# Antibody Fv variants against a Bacteroidota/Chlorobiota response regulator

The starting design was an antibody Fv set against a response regulator from the Bacteroidota/Chlorobiota group. The target sequence may be a single domain of that protein. Numbering runs sequentially along each chain rather than following an antibody scheme.

Target: MSKILIAEDEVLMLKALEFKLKKDGYQVDVAADGRQAMEKVKSNTYDLILTDIMMPFVGGMEILSYIKNDPIKKSTPVLLISAVGLENVVLEGFHLGADDFIYKPFNLNELSVRIKRYIKQNVF

Starting design: VH: QVQLVQSGAEVKKPGASVKVSCKASGYIFGIRLIHWVRQAPGQGLEWMGRILLFIGSTKYAPRLQDRVTMTRDTSTSTVYMELSSLRSEDTAVYYCARLLNGVRYASDVWGQGTTVTVSS VL: DVVMTQSPLSLPVTLGQPASISCKSSQSLVGSKGVTYLNWFQQRPGQSPRRLIYKASDRSSGVPDRFSGSGSGTDFTLKISRVEAEDVGVYYCMQDPPSTSTFGQGTRLEIK

Structure prediction before any mutation:
């Protein structure tokens, strides 16, 4: 069973994401802010990380940088949730090694399809 | 696997325009940033610009920015590069490429190249 | 407007010997998160280019470990520990920040 971290500071969105991904058959950890998310990525192994870019204390770009600079963790897919129109953030994310961007507002079924692809494709 | 397939060779007169297509096939999802690079005969690589597929945002090399336009069609997973006011020095092979830095995308993907010949 | 300068422009090498190619940028390629926006490419005769190195030192998938990249800031080096016949071609460095990108002039590697 694949394990996913969801980092999102909006309570209703976090619960909707958690519910959807658990229903899809994933083991799900949640973090309501960037500090919790960073603690969890340092102490756990995940098959995918879904994080909002903008969170209190520690943002999704910092979590991305931590994961992609770690020699072991850098293969973990990191999907960033972003507001539309943040071109410079998107470019920086690609340069840091982000695997995908999910733009608000988004469809939960579309998100599920994207997540399934990144988890299924462990080998090329 | 992901392949980038480009449109066929073109012969153009000076002053005309050319529009080269670059279509993703195989693994369609994951084309998010496409670079365009050209190479004149016997010359080095020249970066022309890039396009973010999601929002259509572009950046162009300063030497070309007044003549080059890059667009995309997300429904067909295709990007386009159009170069106007062609000159003989625009004779080159034109490549599209996906160059991402994630470990999952550590393999770059290049189109086969499109030869554009500008002659009178 | 970032200028990328390679040296040497021509590099004859004996099979089995090491090779080293220098690339210098006119400004630092280190981004705000400490990532270095430098790529190395190989173009074999008659082929599309192929990326060897990204982030100054990370090998792309399928690239033999005899290729290594190093450097930081403005000075970068591509090394081939033991040159093989298949290594013949032209090597390019490329700076690739969020703004615009630039290739170096290329270094032609030949077996002598």
């Amino acid at each position: 069973m694949s394990k996913i971290l969801i980092a999102e500071d909006e309570v209703l969105m976090l619960k909707a994401l958690e519910f959807k991904l658990k229903k899809d058959g994933y083991q799900v950890d949640v973090a309501a802010d960037g500090r919790q998310a960073m603690e969890k990525v340092k102490s756990n192994t995940y098959d995918l990380i879904l994080t909002d870019i903008m969170m209190p204390f520690v943002g999704g770009m910092e979590i991305l940088s931590y994961i992609k600079n770690d020699p072991i963790k850098k293969s973990t897919p990191v999907l960033l949730i972003s507001a539309v129109g943040l071109e410079n953030v998107v470019l920086e994310g690609f340069h840091l090694g982000a695997d995908d961007f999910i733009y608000k507002p988004f469809n939960l079924n579309e998100l599920s399809v994207r997540i399934k692809r990144y988890i299924k494709q462990n080998v090329f | 696997q992901v392949q980038l397939v480009q449109s066929g060779a073109e012969v153009k007169k000076p002053g005309a325009s050319v529009k080269v297509s670059c279509k993703a096939s195989g693994y369609i999802f994951g084309i998010r940033l496409i670079h365009w690079v050209r190479q004149a005969p016997g010359q080095g690589l020249e970066w022309m610009g890039r396009i973010l597929l999601f929002i259509g945002s572009t950046k162009y090399a300063p030497r070309l920015q007044d003549r080059v336009t890059m667009t995309r069609d997300t429904s067909t997973s295709t990007v386009y590069m159009e170069l106007s006011s062609l000159r003989s020095e625009d004779t080159a092979v034109y490549y599209c490429a996906r160059l991402l830095n994630g470990v999952r995308y550590a393999s770059d993907v290049w189109g086969q190249g499109t030869t554009v010949t500008v002659s009178s | 407007d970032v200028v990328m300068t390679q040296s040497p422009l021509s590099l004859p090498v004996t099979l089995g010997q090491p090779a080293s190619i220098s690339c210098k940028s006119s400004q630092s390629l280190v981004g705000s998160k400490g990532v270095t926006y430098l790529n190395w490419f190989q173009q074999r005769p008659g082929q599309s280019p192929r990326r060897l190195i990204y982030k100054a030192s990370d090998r792309s998938s399928g690239v033999p470990d005899r290729f290594s990249g190093s450097g930081s800031g403005t000075d970068f080096t591509l090394k081939i520990s033991r040159v093989e016949a298949e290594d013949v071609g032209v090597y390019y460095c490329m700076q690739d920040p969020p703004s615009t990108s630039t290739f170096g002039q290329g270094t032609r590697l030949e077996i002598k």

All structures and outcomes described here were predicted by a model, and none was measured.

The heavy chain covered most of the site. Its first loop laid Y27 and F29 along the target helix carrying R114, R117 and Q121, and heavy R32 formed a salt bridge with target D100. Its second loop met target E87, L91, F94 and Y103. In its third loop, L100 and N101 rested on target F94 and H95, while heavy R104 and Y105 gathered around target D99. The light chain lay against target L91, H95 and L96.

Each variant was built on and compared with the reference, meaning the best design up to that point.

## Heavy R32P

As I read the prediction, heavy R32P was a non-event for binding. The arginine, in the first heavy loop, had leaned on target F94 and paired with target D100. Proline stayed against F94 but could not form the salt bridge. Heavy Y27 also let go of target Q121, and heavy R50 lost its pairing with target E87. Either these interactions were worth little in this setting, or something offset their loss, perhaps a stiffer loop. The starting design remained the reference.

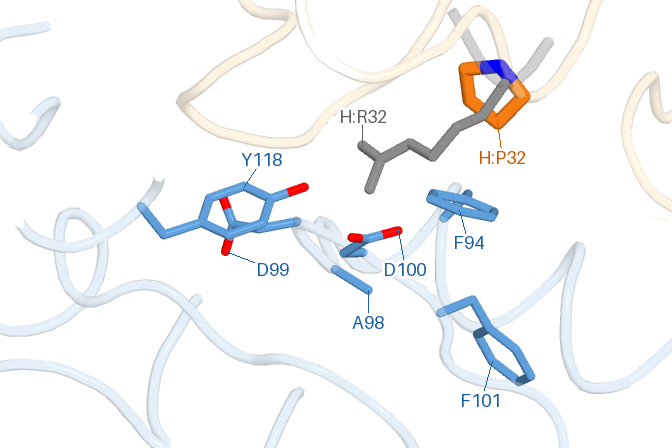
Heavy R32P, with the old side chain in gray, the new one in orange, and target residues including F94, D100 and Y118 in blue. Each close-up shows one of several predicted models, with close polar atoms joined by dashes; the discussion ignores those that don't recur across predictions.

## Light P98Q

When light P98Q was applied, predicted binding stayed about the same. The proline, in the third light loop, had rested on target L91, whereas glutamine only grazed L91 and H95. Elsewhere, light K33 reached target E62 and formed a salt bridge with target E92, which may have made up for the thinner packing. The mutation was not kept.

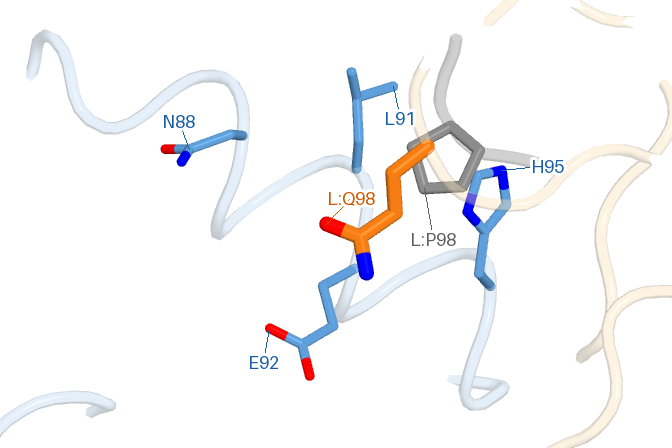
Light P98Q beside target N88, L91, E92 and H95.

## Light Y37I

Light Y37I probably left the Fv binding about as tightly, according to the model. Both tyrosine and isoleucine lay against target H95 from this position in the first light loop, so that contact did not seem to need an aromatic ring. Light K33 picked up target E62 and S65, while heavy Y27 lost target Q121. The reference was unchanged.

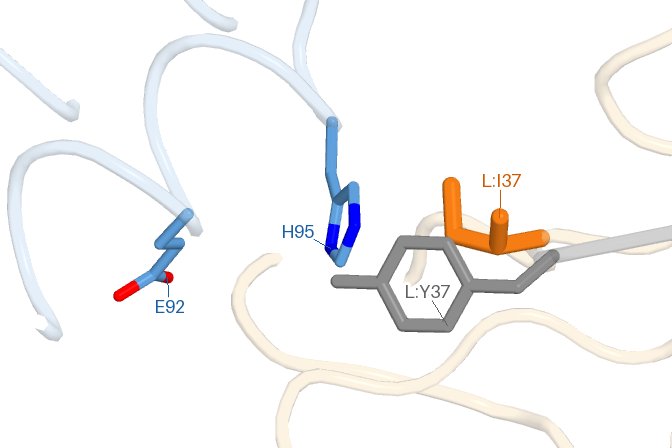
Light Y37I beside target E92 and H95.

## Light Y37W

Once light Y37W was made, the modelled interaction held at about the level of the reference. Tryptophan met target H95 as tyrosine had, and its larger ring found no new partner. Heavy Y27 again lost target Q121. Together with the isoleucine result, this suggested that light position 37 tolerated quite different hydrophobic shapes. Tyrosine was retained.

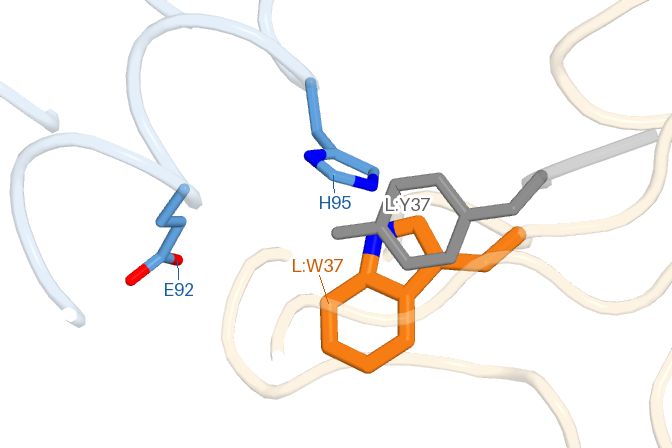
Light Y37W with target E92 and H95.

## Light K33Y

Introducing light K33Y gave far tighter predicted binding. The lysine, in the first light loop, had touched only target L96. Tyrosine kept that contact, spread across target M61, E62 and E92, and made a backbone hydrogen bond to target S65.

A broad, rigid ring can cover methionine and leucine side chains more fully than a flexible lysine, which likely explained the gain. It came even though heavy R50 and S57 lost their interactions with target E87. This variant became the reference.

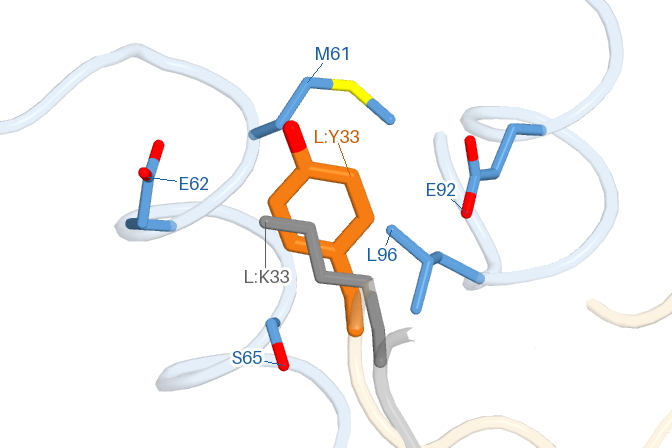
Light K33Y among target M61, E62, S65, E92 and L96.

## Heavy F54Q

The way I saw it, heavy F54Q was a gain for predicted binding. The phenylalanine, in the second heavy loop, had sat against target Y103. Glutamine lay on target F101 instead and hydrogen-bonded to target R114. Heavy L52 also reached F101, and heavy R32 gained a hydrogen bond to target Y118.

An amide can both donate and accept hydrogen bonds, so it may have suited this partly polar meeting of strand and helix better than a nonpolar ring. The reference now carried light K33Y + heavy F54Q.

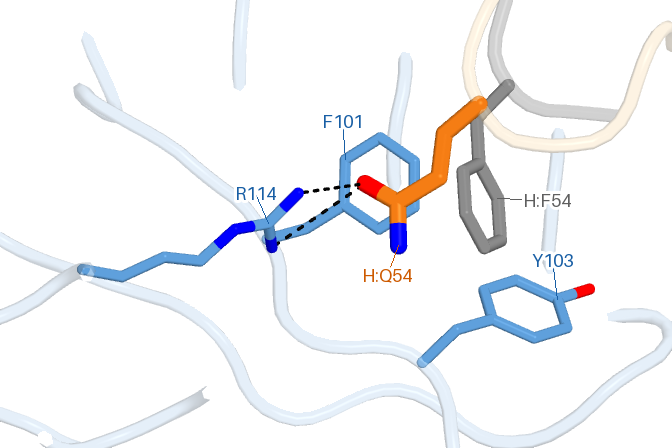
Heavy F54Q near target F101, Y103 and R114.

## Heavy Q54R

With heavy Q54R applied, the hold on the target was expected to weaken. Arginine kept the contact with target F101 and added a salt bridge to target D100. However, where glutamine had hydrogen-bonded to target R114, it placed a positive charge next to that arginine. The repulsion and the missing bond plausibly outweighed the new ion pair. Glutamine stayed in the reference.

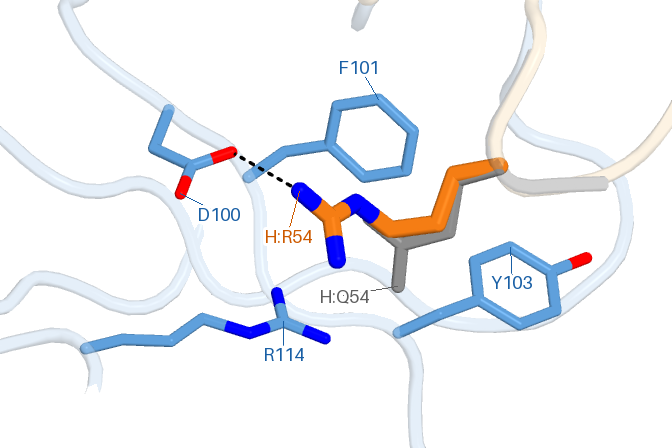
Heavy Q54R near target D100, F101, Y103 and R114.

## Heavy Y105H

Heavy Y105H probably left the Fv binding less tightly, going by the prediction. The tyrosine, in the third heavy loop, had pressed against target D99 and hydrogen-bonded to its backbone. Histidine scarcely reached that residue, and heavy R32 and R104 both lost interactions with target Y118. The smaller ring was apparently too short to stand in for the tyrosine and its hydroxyl, and new contacts elsewhere with target P77 and Y103 did not compensate. The mutation was dropped.

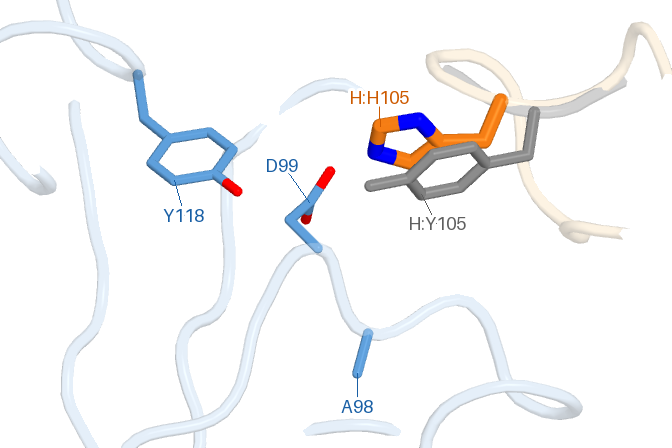
Heavy Y105H beside target A98, D99 and Y118.

## Heavy G102E

Once heavy G102E was made, the computed interaction was undermined. The glycine had only brushed target G97, and glutamate made similarly faint contact with target F94, A98 and D99. The losses fell on its neighbours in the third heavy loop. N101 and Y105 gave up hydrogen bonds to the target backbone at H95 and D99, and heavy V103 left target K74.

Glycine may have allowed a loop shape that positioned those residues, and an acid near target D99 may also have been unfavourable. The reference kept its glycine.

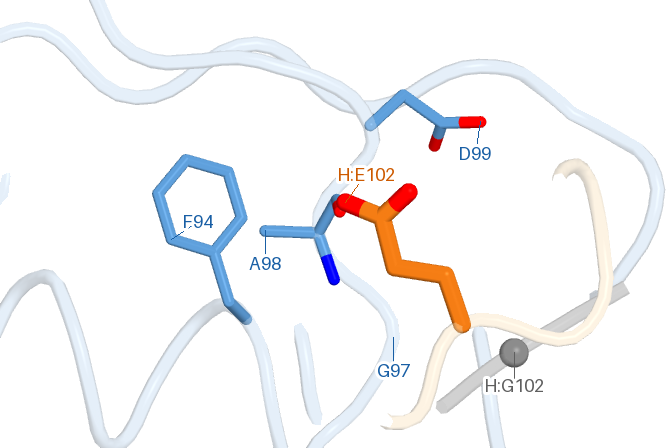
Heavy G102E with target F94, G97, A98 and D99.

## Light Y33L

Introducing light Y33L brought looser binding in the model. In the current reference, the tyrosine covered target M61, E92 and L96. Leucine held the hydrophobic pair but no longer reached E92, while light S32 traded a backbone hydrogen bond to that glutamate for a side-chain one. Hydrophobicity alone seemed insufficient without the reach of the ring, and tyrosine was kept.

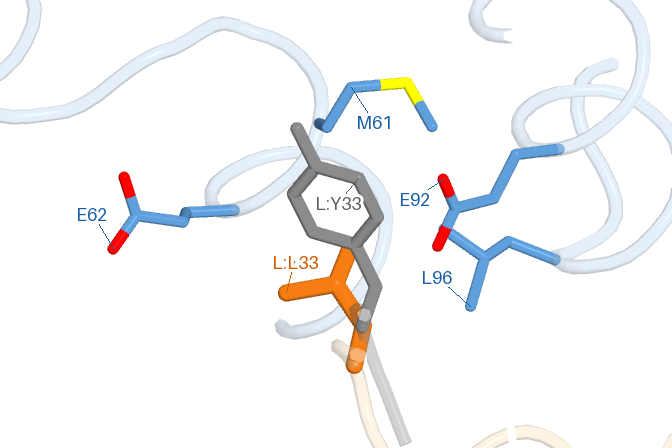
Light Y33L among target M61, E62, E92 and L96.

## Light V35K

To my eye, light V35K was a loss for predicted binding. The valine, in the first light loop, had rested on target L96. Lysine preserved that contact and added a hydrogen bond to target N69. Elsewhere, the second heavy loop shifted its contacts, and light S32 lost its backbone hydrogen bond to target E92. These mixed changes did not clearly explain the result, though a charge beside the hydrophobic L96 may have been costly. Valine was retained.

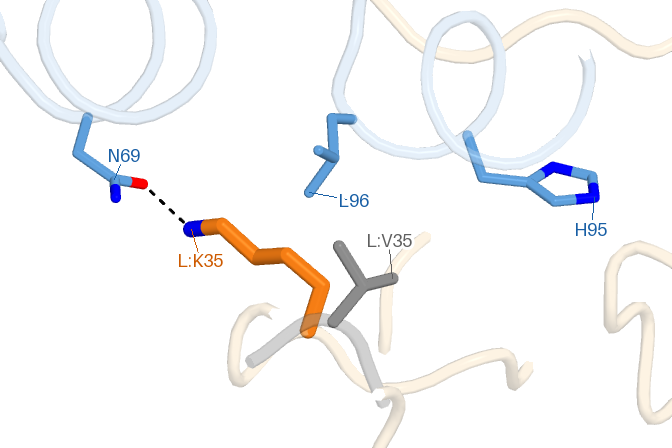
Light V35K near target N69, H95 and L96.

## Light Y33V

When light Y33V was applied, the modelled grip on the target weakened. Like leucine, valine touched target M61 and L96 but lost the tyrosine's packing against target E92. A new hydrogen bond from light S32 to E92 did not restore the balance. This supported the idea that the position needed to span the whole patch. The reference stood.

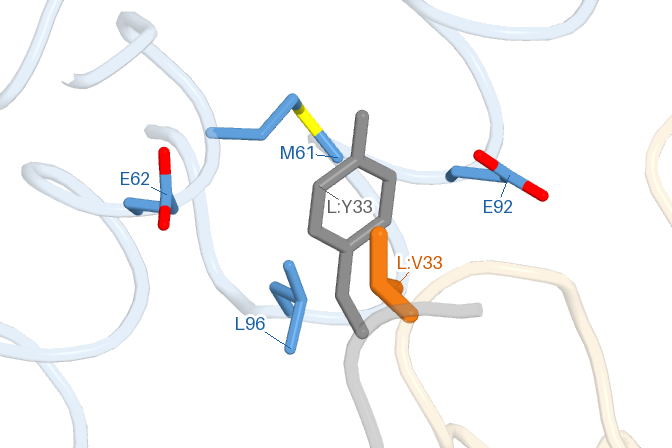
Light Y33V with target M61, E62, E92 and L96.

## Heavy F29P

By the model's account, heavy F29P probably left the Fv less tightly bound. The phenylalanine had stretched from the first heavy loop across target R117, Y118 and Q121, whereas proline only skimmed Y118. The hydrogen bonds from heavy R32 to target Y118 and from heavy Q54 to target R114 also disappeared. Heavy Y27 moved onto target R117, but the ring's coverage of that helix seemed hard to replace, and proline may also have reshaped the loop. The mutation was not carried forward.

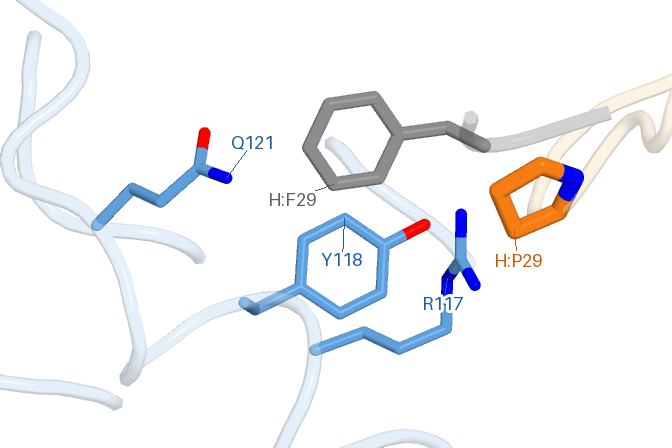
Heavy F29P beside target R117, Y118 and Q121.

## Light Y33N

Once light Y33N was made, the predicted interaction was severely undermined. Asparagine lost target M61 altogether and made only glancing contact with target E92 and L96. Hydrogen bonds from light S32 and Y37 to E92 went too, as did the one from heavy Q54 to target R114. Leucine and valine had at least covered the hydrophobic part of the patch, which may be why this short polar side chain cost more. Tyrosine remained in place.

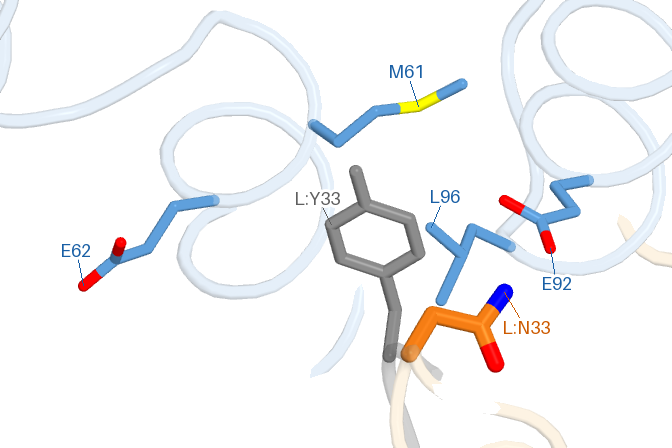
Light Y33N near target M61, E62, E92 and L96.

## Heavy R104N

With heavy R104N introduced, what we saw was looser computed binding. The arginine, in the third heavy loop, had formed a salt bridge with target D99 and lain against both D99 and Y118. Asparagine, shorter and neutral, hardly touched D99, and heavy V103 slipped off target K74. Charge and length probably both mattered, though this variant could not separate them. Arginine was kept.

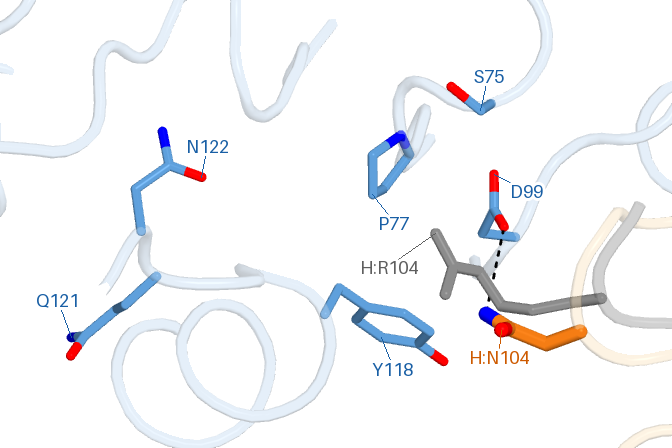
Heavy R104N with target residues including P77, D99, Y118 and Q121.

## Heavy R32P on light K33Y + heavy F54Q

As I read the model, heavy R32P was a gain for binding in this background. The arginine had touched target F94, paired with D100 and hydrogen-bonded to Y118, but it had also sat close to the like charge of target R114. Proline kept only the F94 contact. Heavy Q54 exchanged its hydrogen bond to R114 for one to the backbone of target Y103, and heavy L52 moved from target F101 to E87.

The same mutation had made little difference in the starting design, where the arginine showed no such closeness to R114 and heavy position 54 held a phenylalanine, whose side chain could not make that bond. Relief of repulsion and a repositioned glutamine were therefore both plausible causes. This variant became the reference.

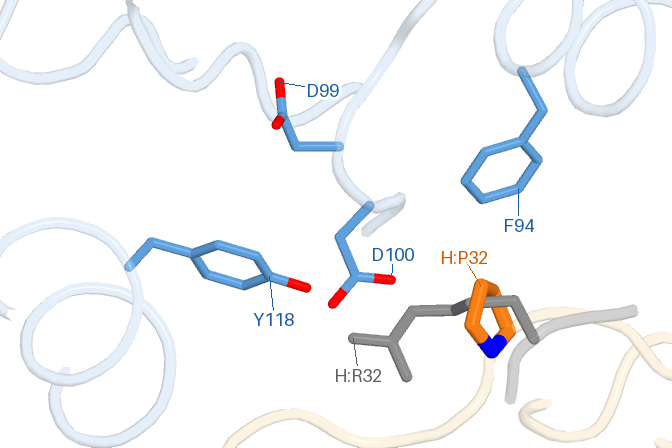
Heavy R32P beside target F94, D99, D100 and Y118.

## Light K33Y + heavy F54Q + heavy R32P

The best design overall combined these three mutations. It was predicted to bind far better than the starting design, and its interface was modelled with confidence.

Final design: VH: QVQLVQSGAEVKKPGASVKVSCKASGYIFGIPLIHWVRQAPGQGLEWMGRILLQIGSTKYAPRLQDRVTMTRDTSTSTVYMELSSLRSEDTAVYYCARLLNGVRYASDVWGQGTTVTVSS VL: DVVMTQSPLSLPVTLGQPASISCKSSQSLVGSYGVTYLNWFQQRPGQSPRRLIYKASDRSSGVPDRFSGSGSGTDFTLKISRVEAEDVGVYYCMQDPPSTSTFGQGTRLEIK

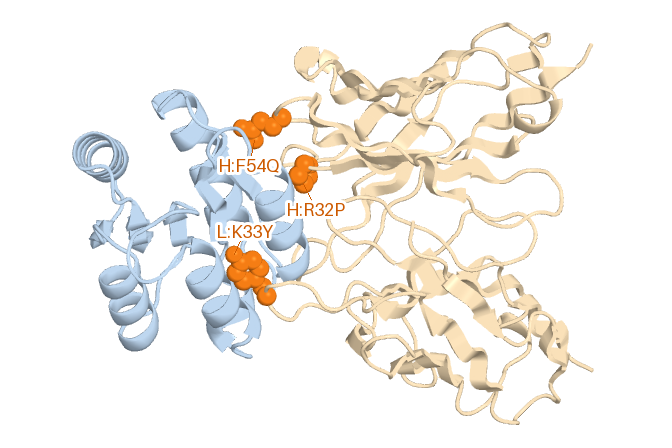
The whole final complex, with the target in pale blue, the Fv in pale orange, and the side chains of light K33Y + heavy F54Q + heavy R32P as orange spheres.

## What the predictions favored against this target

On the light chain, the predictions favored a large aromatic side chain at position 33, where tyrosine spanned target M61, E92 and L96. Aliphatic residues did worse there, and lysine and asparagine much worse. Light position 35, against target L96, preferred valine to lysine. Light positions 37 and 98 tolerated the substitutions tried, although only the starting background was tested.

On the heavy chain, they favored a ring at position 29 against the target helix bearing R117 and Y118. Around target D99, they preferred the long, positive heavy R104 and the hydrogen-bonding heavy Y105, with glycine retained at heavy 102. Heavy position 54 did best with a neutral amide, which in the final design bonded to the backbone of target F101 and Y103. With that glutamine and light Y33 present, proline was preferred to arginine at heavy 32, against target F94.

The predictions argued against shortening the side chains at light 33 or heavy 29, 104 and 105, and against placing an acid at heavy 102 near target D99. They also disfavored a positive charge beside target R114, even when it came with a salt bridge to target D100.